The binder covers a surface of PurS, the phosphoribosylformylglycinamidine synthase subunit from Lactobacillaceae, formed mainly by a helix near the N-terminus, the loop leading into it and a second loop near the C-terminus.

Target sequence: MYLAKIHITHKASILDPQGEAIKNALHRLDYQDVSNITAGKYFETTLTSDSKEQAEATTRSICESLLANQNMETFLFTVEKVED

Starting design, a three-helix minibinder of 69 residues: SNSEAARKFQLEQAAEAIKSTLYLFKSKEEARKFHTKLIDEQIEKNKGKDEELYNYYKGVKEELKEIFQ

A model of the two together, with the target as the first chain:
Amino acid sequence: MYLAKIHITHKASILDPQGEAIKNALHRLDYQDVSNITAGKYFETTLTSDSKEQAEATTRSICESLLANQNMETFLFTVEKVED
Amino acid sequence: SNSEAARKFQLEQAAEAIKSTLYLFKSKEEARKFHTKLIDEQIEKNKGKDEELYNYYKGVKEELKEIFQ
């Protein structure tokens, strides 16, 4: 069995409304040096794939088809074999 | 690639992200004005330039109606 750890981050060149609202609040709290902040997503999934390579391919497909908006976000993941 | 289900999921994720910031404002009306201004700016920036981002931000604007009802 395989564990995929998935990090989805917002592209720096694309406006993040959540990040903008948080930045505005931080400035009101006197963190004036904050020039930018973005929010990301983290997912973990277990896969019953036949190989690490298959688990990686499935993980990439899940990110591309559903978890990440590729216009706004990038993703990175790791896949490791785990005891079943 | 963006199926209709994936598009709806991504828009709902954006709506939840915006909702998470509501308590950062003095009022719901201030939050509404802040986010509406940002989203309208993105709609205009991408109109005729990036159709996918344009349509995405238009979808987010529709979600604002539900958030700020």

On the target, the covered part of the helix runs from Pro17 to Arg28, the preceding loop includes Leu15, and the second loop spans Leu66 to Met72. All structures and effects on binding here come from a computer model, not from measurement. Each trial makes one or two replacements in the working design, the best binder so far, and is compared with it.

Trial 1 makes p.Thr21Val in the binder's first helix, where the threonine rests against target Gln18 and Ala21. The modelled interaction is essentially unchanged, and Thr21 stays. Valine keeps the contact with Ala21 and trades Gln18 for Ile22, amid small rearrangements elsewhere. The two side chains are similar in shape, so the hydroxyl seems to contribute little.

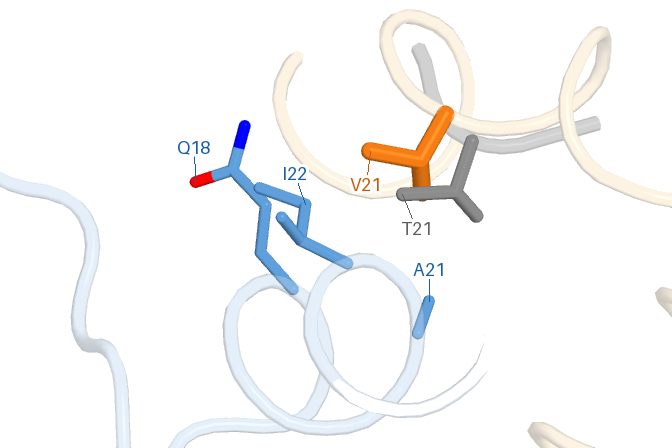
Close-up of p.Thr21Val with target Gln18, Ala21 and Ile22, showing the old side chain in gray, the new one in orange and target residues in blue. Throughout, dashed lines are the polar contacts of just the one model drawn; a bond that most other predictions lack is treated as absent in the text.

In trial 2, p.Phe34Ile replaces a ring on the second helix that lies across target Glu20, Ala21 and Asn24. The modelled interaction gets weaker, so Phe34 is retained. Isoleucine has no consistent contact with the target, probably because its shorter, branched side chain cannot span the gap that the ring fills.

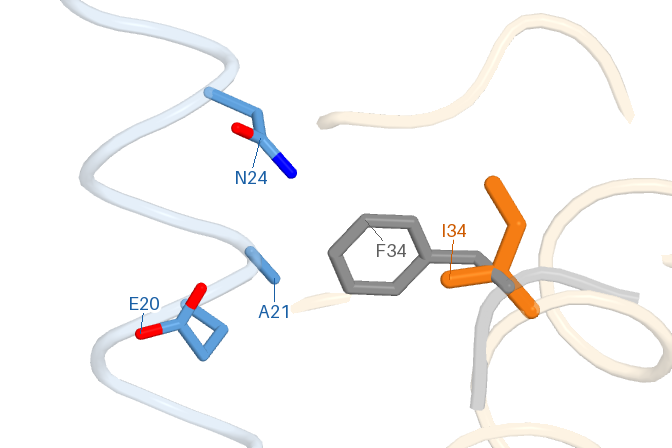
The p.Phe34Ile replacement beside target Glu20, Ala21 and Asn24.

Trial 3 combines p.Ala17Tyr/p.His35Glu. Binder Ala17 touches target Gln18, and binder His35 sits against target Pro17. The pair is expected to reduce affinity sharply and is dropped. The model cannot place this binder reliably, so its contacts are unknown. Tyrosine may crowd a space suited to a methyl group, and glutamate may suit the nonpolar proline poorly, but the two effects cannot be separated.

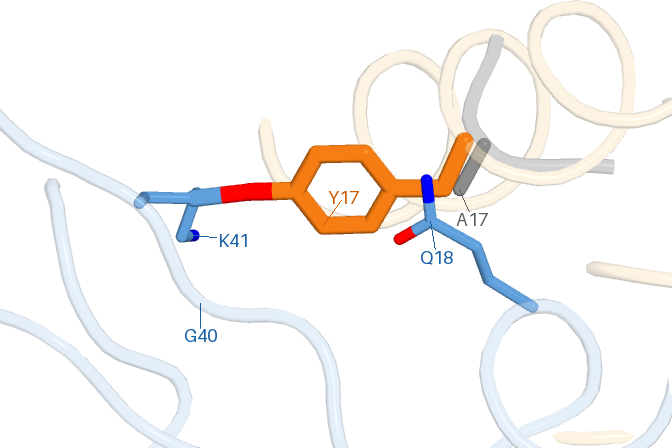
The p.Ala17Tyr replacement with target Gln18, Gly40 and Lys41.

Trial 4 introduces p.Asn2Leu in the binder's N-terminal loop, where asparagine has no lasting target contact. By the score the two designs are comparable, and the working design stands. Leucine does not engage the target either, which likely explains the result.

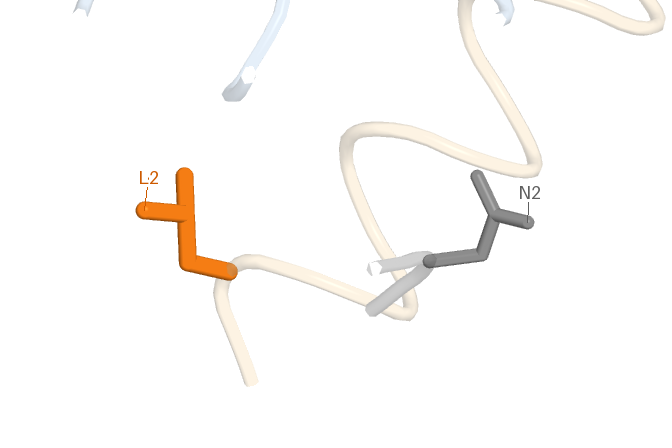
The p.Asn2Leu replacement, with the old binder laid onto the new pose and no target residue near enough to draw.

Trial 5 tests p.Phe9Met/p.Phe34Ile. Binder Phe9 leans on target Leu66, while Phe34 covers target Glu20, Ala21 and Asn24. The variant is far inferior by the score and is set aside. No dependable bound arrangement emerges. Since p.Phe34Ile alone costs less, methionine appears to add to the loss, perhaps by loosening a second part of an already weakened interface.

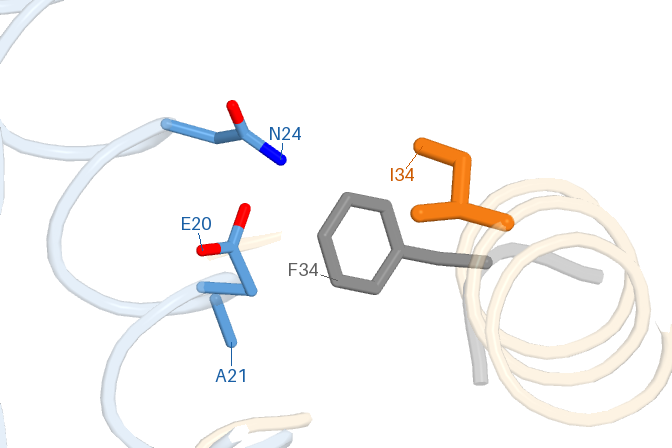
The p.Phe34Ile replacement of trial 5, with target Glu20, Ala21 and Asn24.

In trial 6, p.Gln13Met alters a first-helix residue that only grazes target Lys41. Predicted affinity holds level, and Gln13 remains. Methionine lies against Lys41, while binder Gln10 gains a hydrogen bond to the target Leu66 backbone and binder Ile18 reaches target Pro17. These extra contacts bring no evident benefit, possibly because they bury little surface.

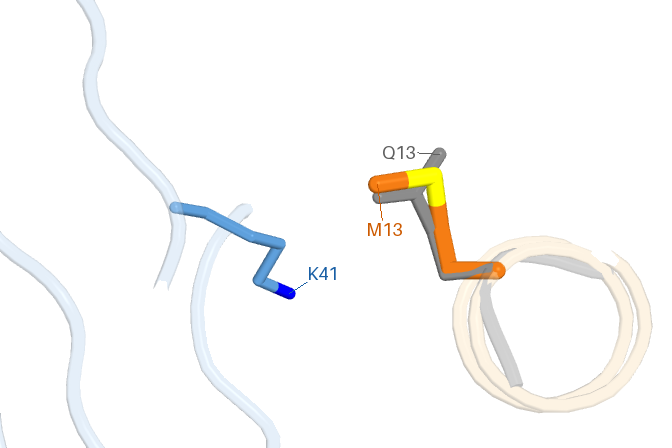
The p.Gln13Met replacement next to target Lys41.

Trial 7 applies p.His35Trp to the second-helix histidine that meets target Pro17. This is expected to reduce affinity and is not adopted. The binder's placement becomes uncertain, leaving no contacts to interpret. One plausible reading is that tryptophan's fused rings are too bulky for the space beside the proline.

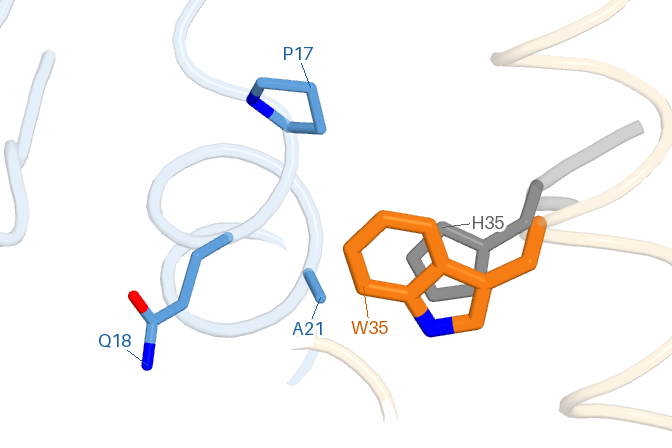
The p.His35Trp replacement with target Pro17, Gln18 and Ala21.

Trial 8 reverses a charge on the third helix with p.Glu62Lys, at a position without regular target contact. The modelled interaction is about as strong as before, so Glu62 stays. Lysine also remains clear of the target, which suggests that this charge matters little to the interface. Binder Gln10 again picks up the hydrogen bond to target Leu66.

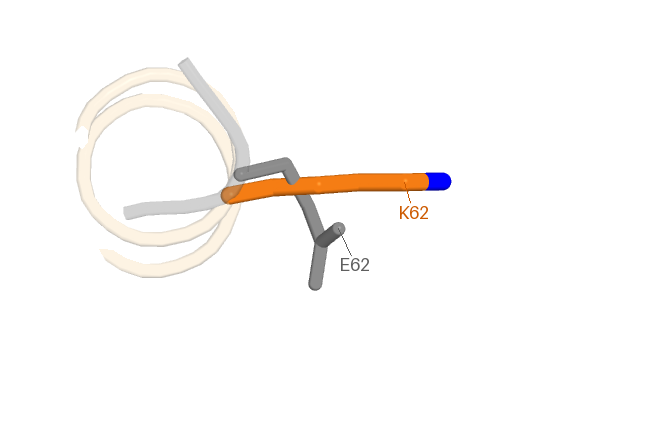
The p.Glu62Lys replacement, with no target residue close enough to show.

In trial 9, p.Glu52Leu removes a third-helix glutamate that both touches target Asn71 and hydrogen-bonds to it. The result is equivalent by the score and is not carried forward. Leucine still touches Asn71 without the hydrogen bond, and binder Gln10 and Ile18 gain contacts with target Leu66 and Pro17, respectively. The lost bond may be worth little in competition with water, or these gains may offset it.

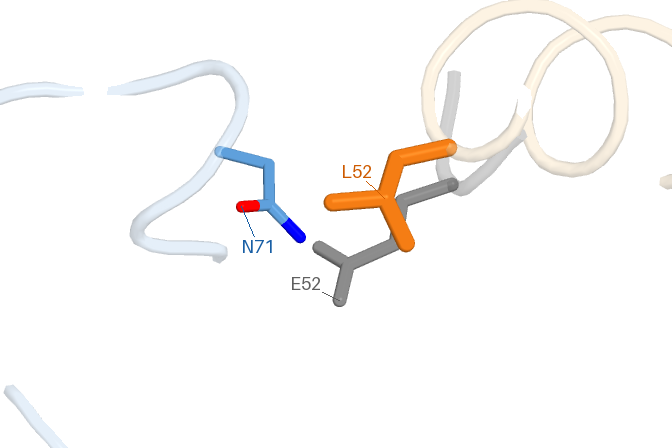
The p.Glu52Leu replacement beside target Asn71.

Trial 10 makes p.Phe9Leu, where the binder's ring rests on target Leu66. No appreciable change in affinity is expected, and Phe9 is kept. Leucine preserves that contact, although neighboring Gln10 loses its hydrogen bond to the target Ala68 backbone. Hydrophobic contact seems sufficient here even without an aromatic ring.

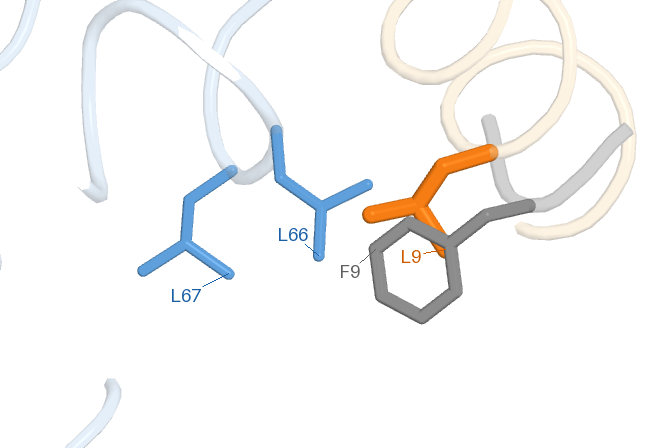
The p.Phe9Leu replacement with target Leu66 and Leu67.

Trial 11 introduces p.Tyr56His on the third helix, where tyrosine lies against target Met72. The modelled interaction gets stronger, and the variant becomes the working design. Histidine keeps the Met72 contact, and binder Gln10 adds a hydrogen bond to the target Leu66 backbone. That bond also appears in neutral trials, so the contacts do not explain the gain. A smaller polar ring may simply fit this loop more comfortably.

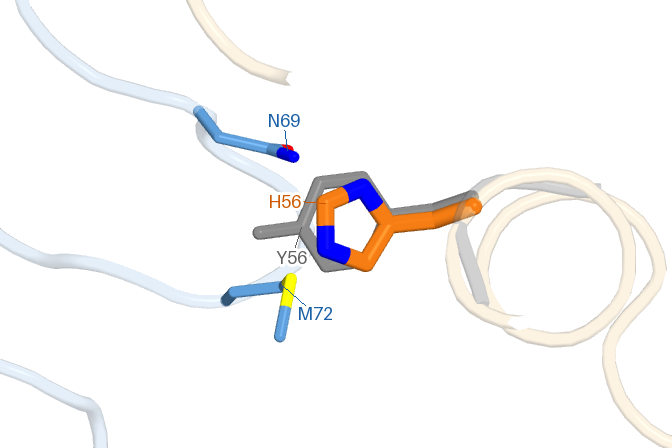
The p.Tyr56His replacement with target Asn69 and Met72.

In trial 12, p.Leu24Phe enlarges a first-helix residue that touches target Ile22 and Ala25 and hydrogen-bonds through its own backbone to target Arg28. By the score the variant is inferior, and Leu24 stays. Phenylalanine makes all the same contacts, leaving the cause unclear, though its rigid ring may match the helix surface less closely.

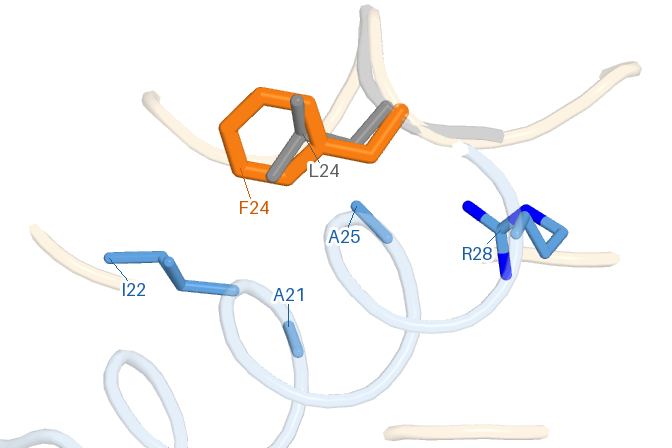
The p.Leu24Phe replacement among target Ala21, Ile22, Ala25 and Arg28.

Trial 13 pairs p.Leu38Met/p.Tyr57Phe. In the working design, Leu38 contacts target Leu15 and Glu20, and Tyr57 contacts target Met72. Together the replacements weaken the modelled interaction, and neither is kept. Those contacts all persist, and methionine also reaches target Pro17. Its flexibility could be a cost, as could losing the tyrosine hydroxyl, given that Tyr57 hydrogen-bonds to the target Leu15 backbone in the starting design. Neither cause is isolated.

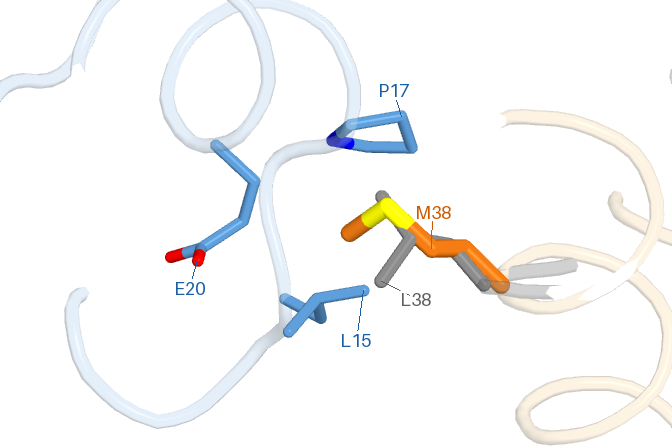
The p.Leu38Met replacement with target Leu15, Pro17 and Glu20.

Trial 14 makes p.Tyr57Leu, exchanging the ring that rests on target Met72 for an aliphatic side chain. Affinity is predicted to fall, so Tyr57 remains. Leucine only brushes Met72, and binder Glu52 loses its packing against target Asn71, although binder His56 gains a hydrogen bond to target Asn69. The position probably benefits from tyrosine's reach, and perhaps from its hydroxyl.

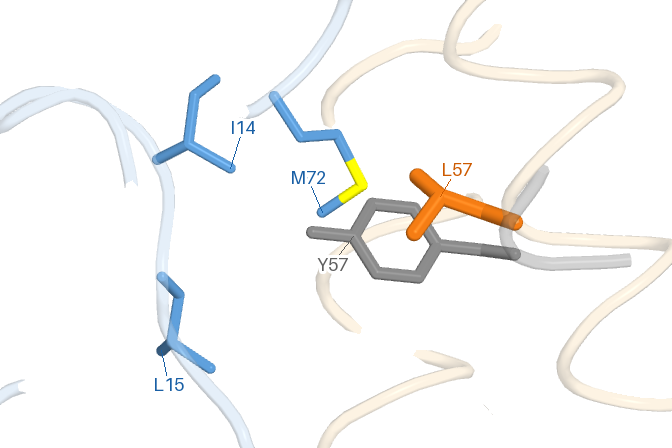
The p.Tyr57Leu replacement near target Ile14, Leu15 and Met72.

In trial 15, p.Phe34Leu changes the binder residue spanning target Glu20, Ala21 and Asn24. The modelled interaction gets much weaker, and the replacement is discarded. Leucine reaches only Ala21, and binder Gln10 loses its bond to the target Ala68 backbone. Together with the isoleucine result, this suggests that hydrophobicity alone cannot substitute for the broad, flat ring.

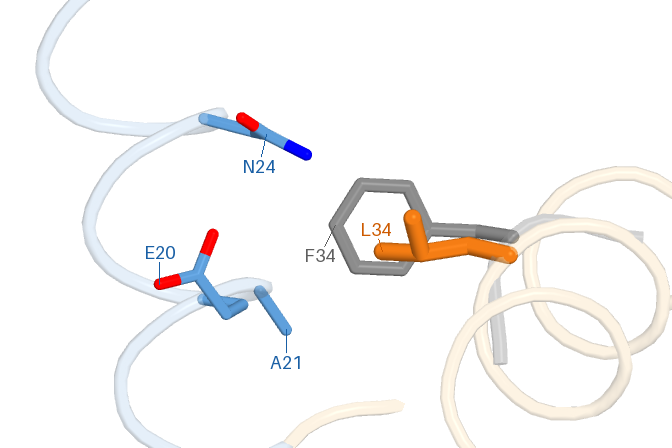
The p.Phe34Leu replacement facing target Glu20, Ala21 and Asn24.

Trial 16 tests p.His35Arg at the binder's contact with target Pro17. A large reduction in affinity is expected, and the working design is unchanged. Arginine finds no stable partner on the target, and binder Leu53 parts from target Asn71. A long, charged chain is probably a poor substitute for a compact ring against proline.

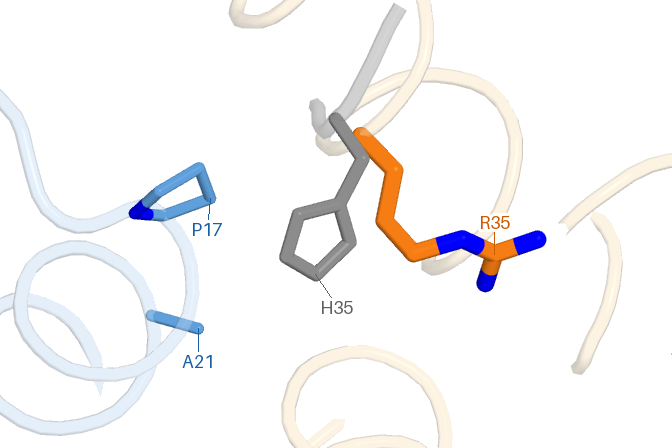
The p.His35Arg replacement with target Pro17 and Ala21.

Trial 17 makes p.Gln10His on the first helix. The glutamine hydrogen-bonds to the backbone of target Leu66 and Ala68 and touches Asn69. The variant is superior by the score and becomes the working design, with His56 retained. Histidine preserves these interactions and also rests against Ala68. Its ring plausibly offers similar hydrogen bonding with more packing surface and less flexibility to lose.

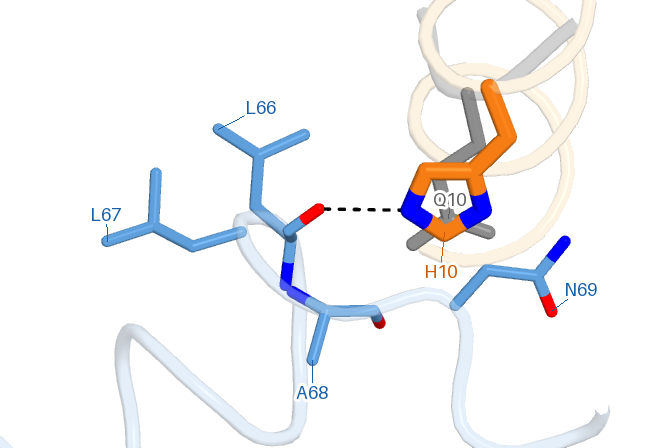
The p.Gln10His replacement with target Leu66, Leu67, Ala68 and Asn69.

Trial 18 combines p.His35Phe/p.Asn46Tyr on the second helix. His35 touches target Pro17, whereas Asn46 has no persistent target contact. The pair is expected to enhance affinity, and both replacements enter the working design. Phe35 covers target Pro17 and Ala21, and Tyr46 skims target Ser13 and Ile14. Binder Ile39 also meets Pro17, while binder Leu53 leaves target Met72. A medium-sized nonpolar ring may suit the proline and alanine patch, but neither replacement is tested alone, so the gain belongs to the pair.

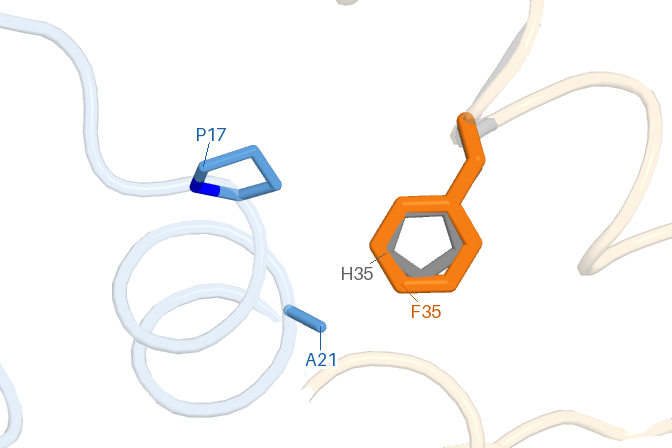
The p.His35Phe replacement against target Pro17 and Ala21.

The best design overall carries p.Gln10His/p.His35Phe/p.Asn46Tyr/p.Tyr56His. It is far superior to the starting design by the score, and its interface is predicted with confidence.

Final sequence: SNSEAARKFHLEQAAEAIKSTLYLFKSKEEARKFFTKLIDEQIEKYKGKDEELYNHYKGVKEELKEIFQ

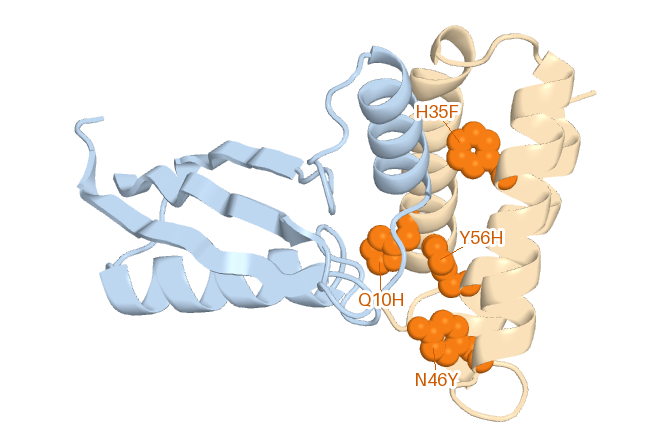
The whole final complex, with the target in pale blue, the binder in pale orange and the side chains that differ from the start as orange spheres.

Against the target helix, the predictions favor closely fitted nonpolar side chains on the binder: phenylalanine at 34, leucine at 24 and a single ring at 35, where phenylalanine does best in combination with Tyr46. Binder Ala17, Ser20 and Thr21 surround target Gln18, with the untested serine supplying a hydrogen bond. Along the target loop from Leu66 to Met72, they favor histidine at binder position 10 for backbone hydrogen bonds, phenylalanine or leucine at 9, histidine at 56 and tyrosine at 57, which also bonds to the target Leu15 backbone in the final model.

The predictions disfavor isoleucine or leucine at binder position 34, a charged or very bulky residue at 35, phenylalanine at 24 and leucine at 57. Met9, Tyr17, Glu35, Met38 and Phe57 appear only in unfavorable pairs, so the evidence against each is less direct. Binder positions 2, 13, 21, 52 and 62 tolerate the replacements tried, with no predicted gain in affinity.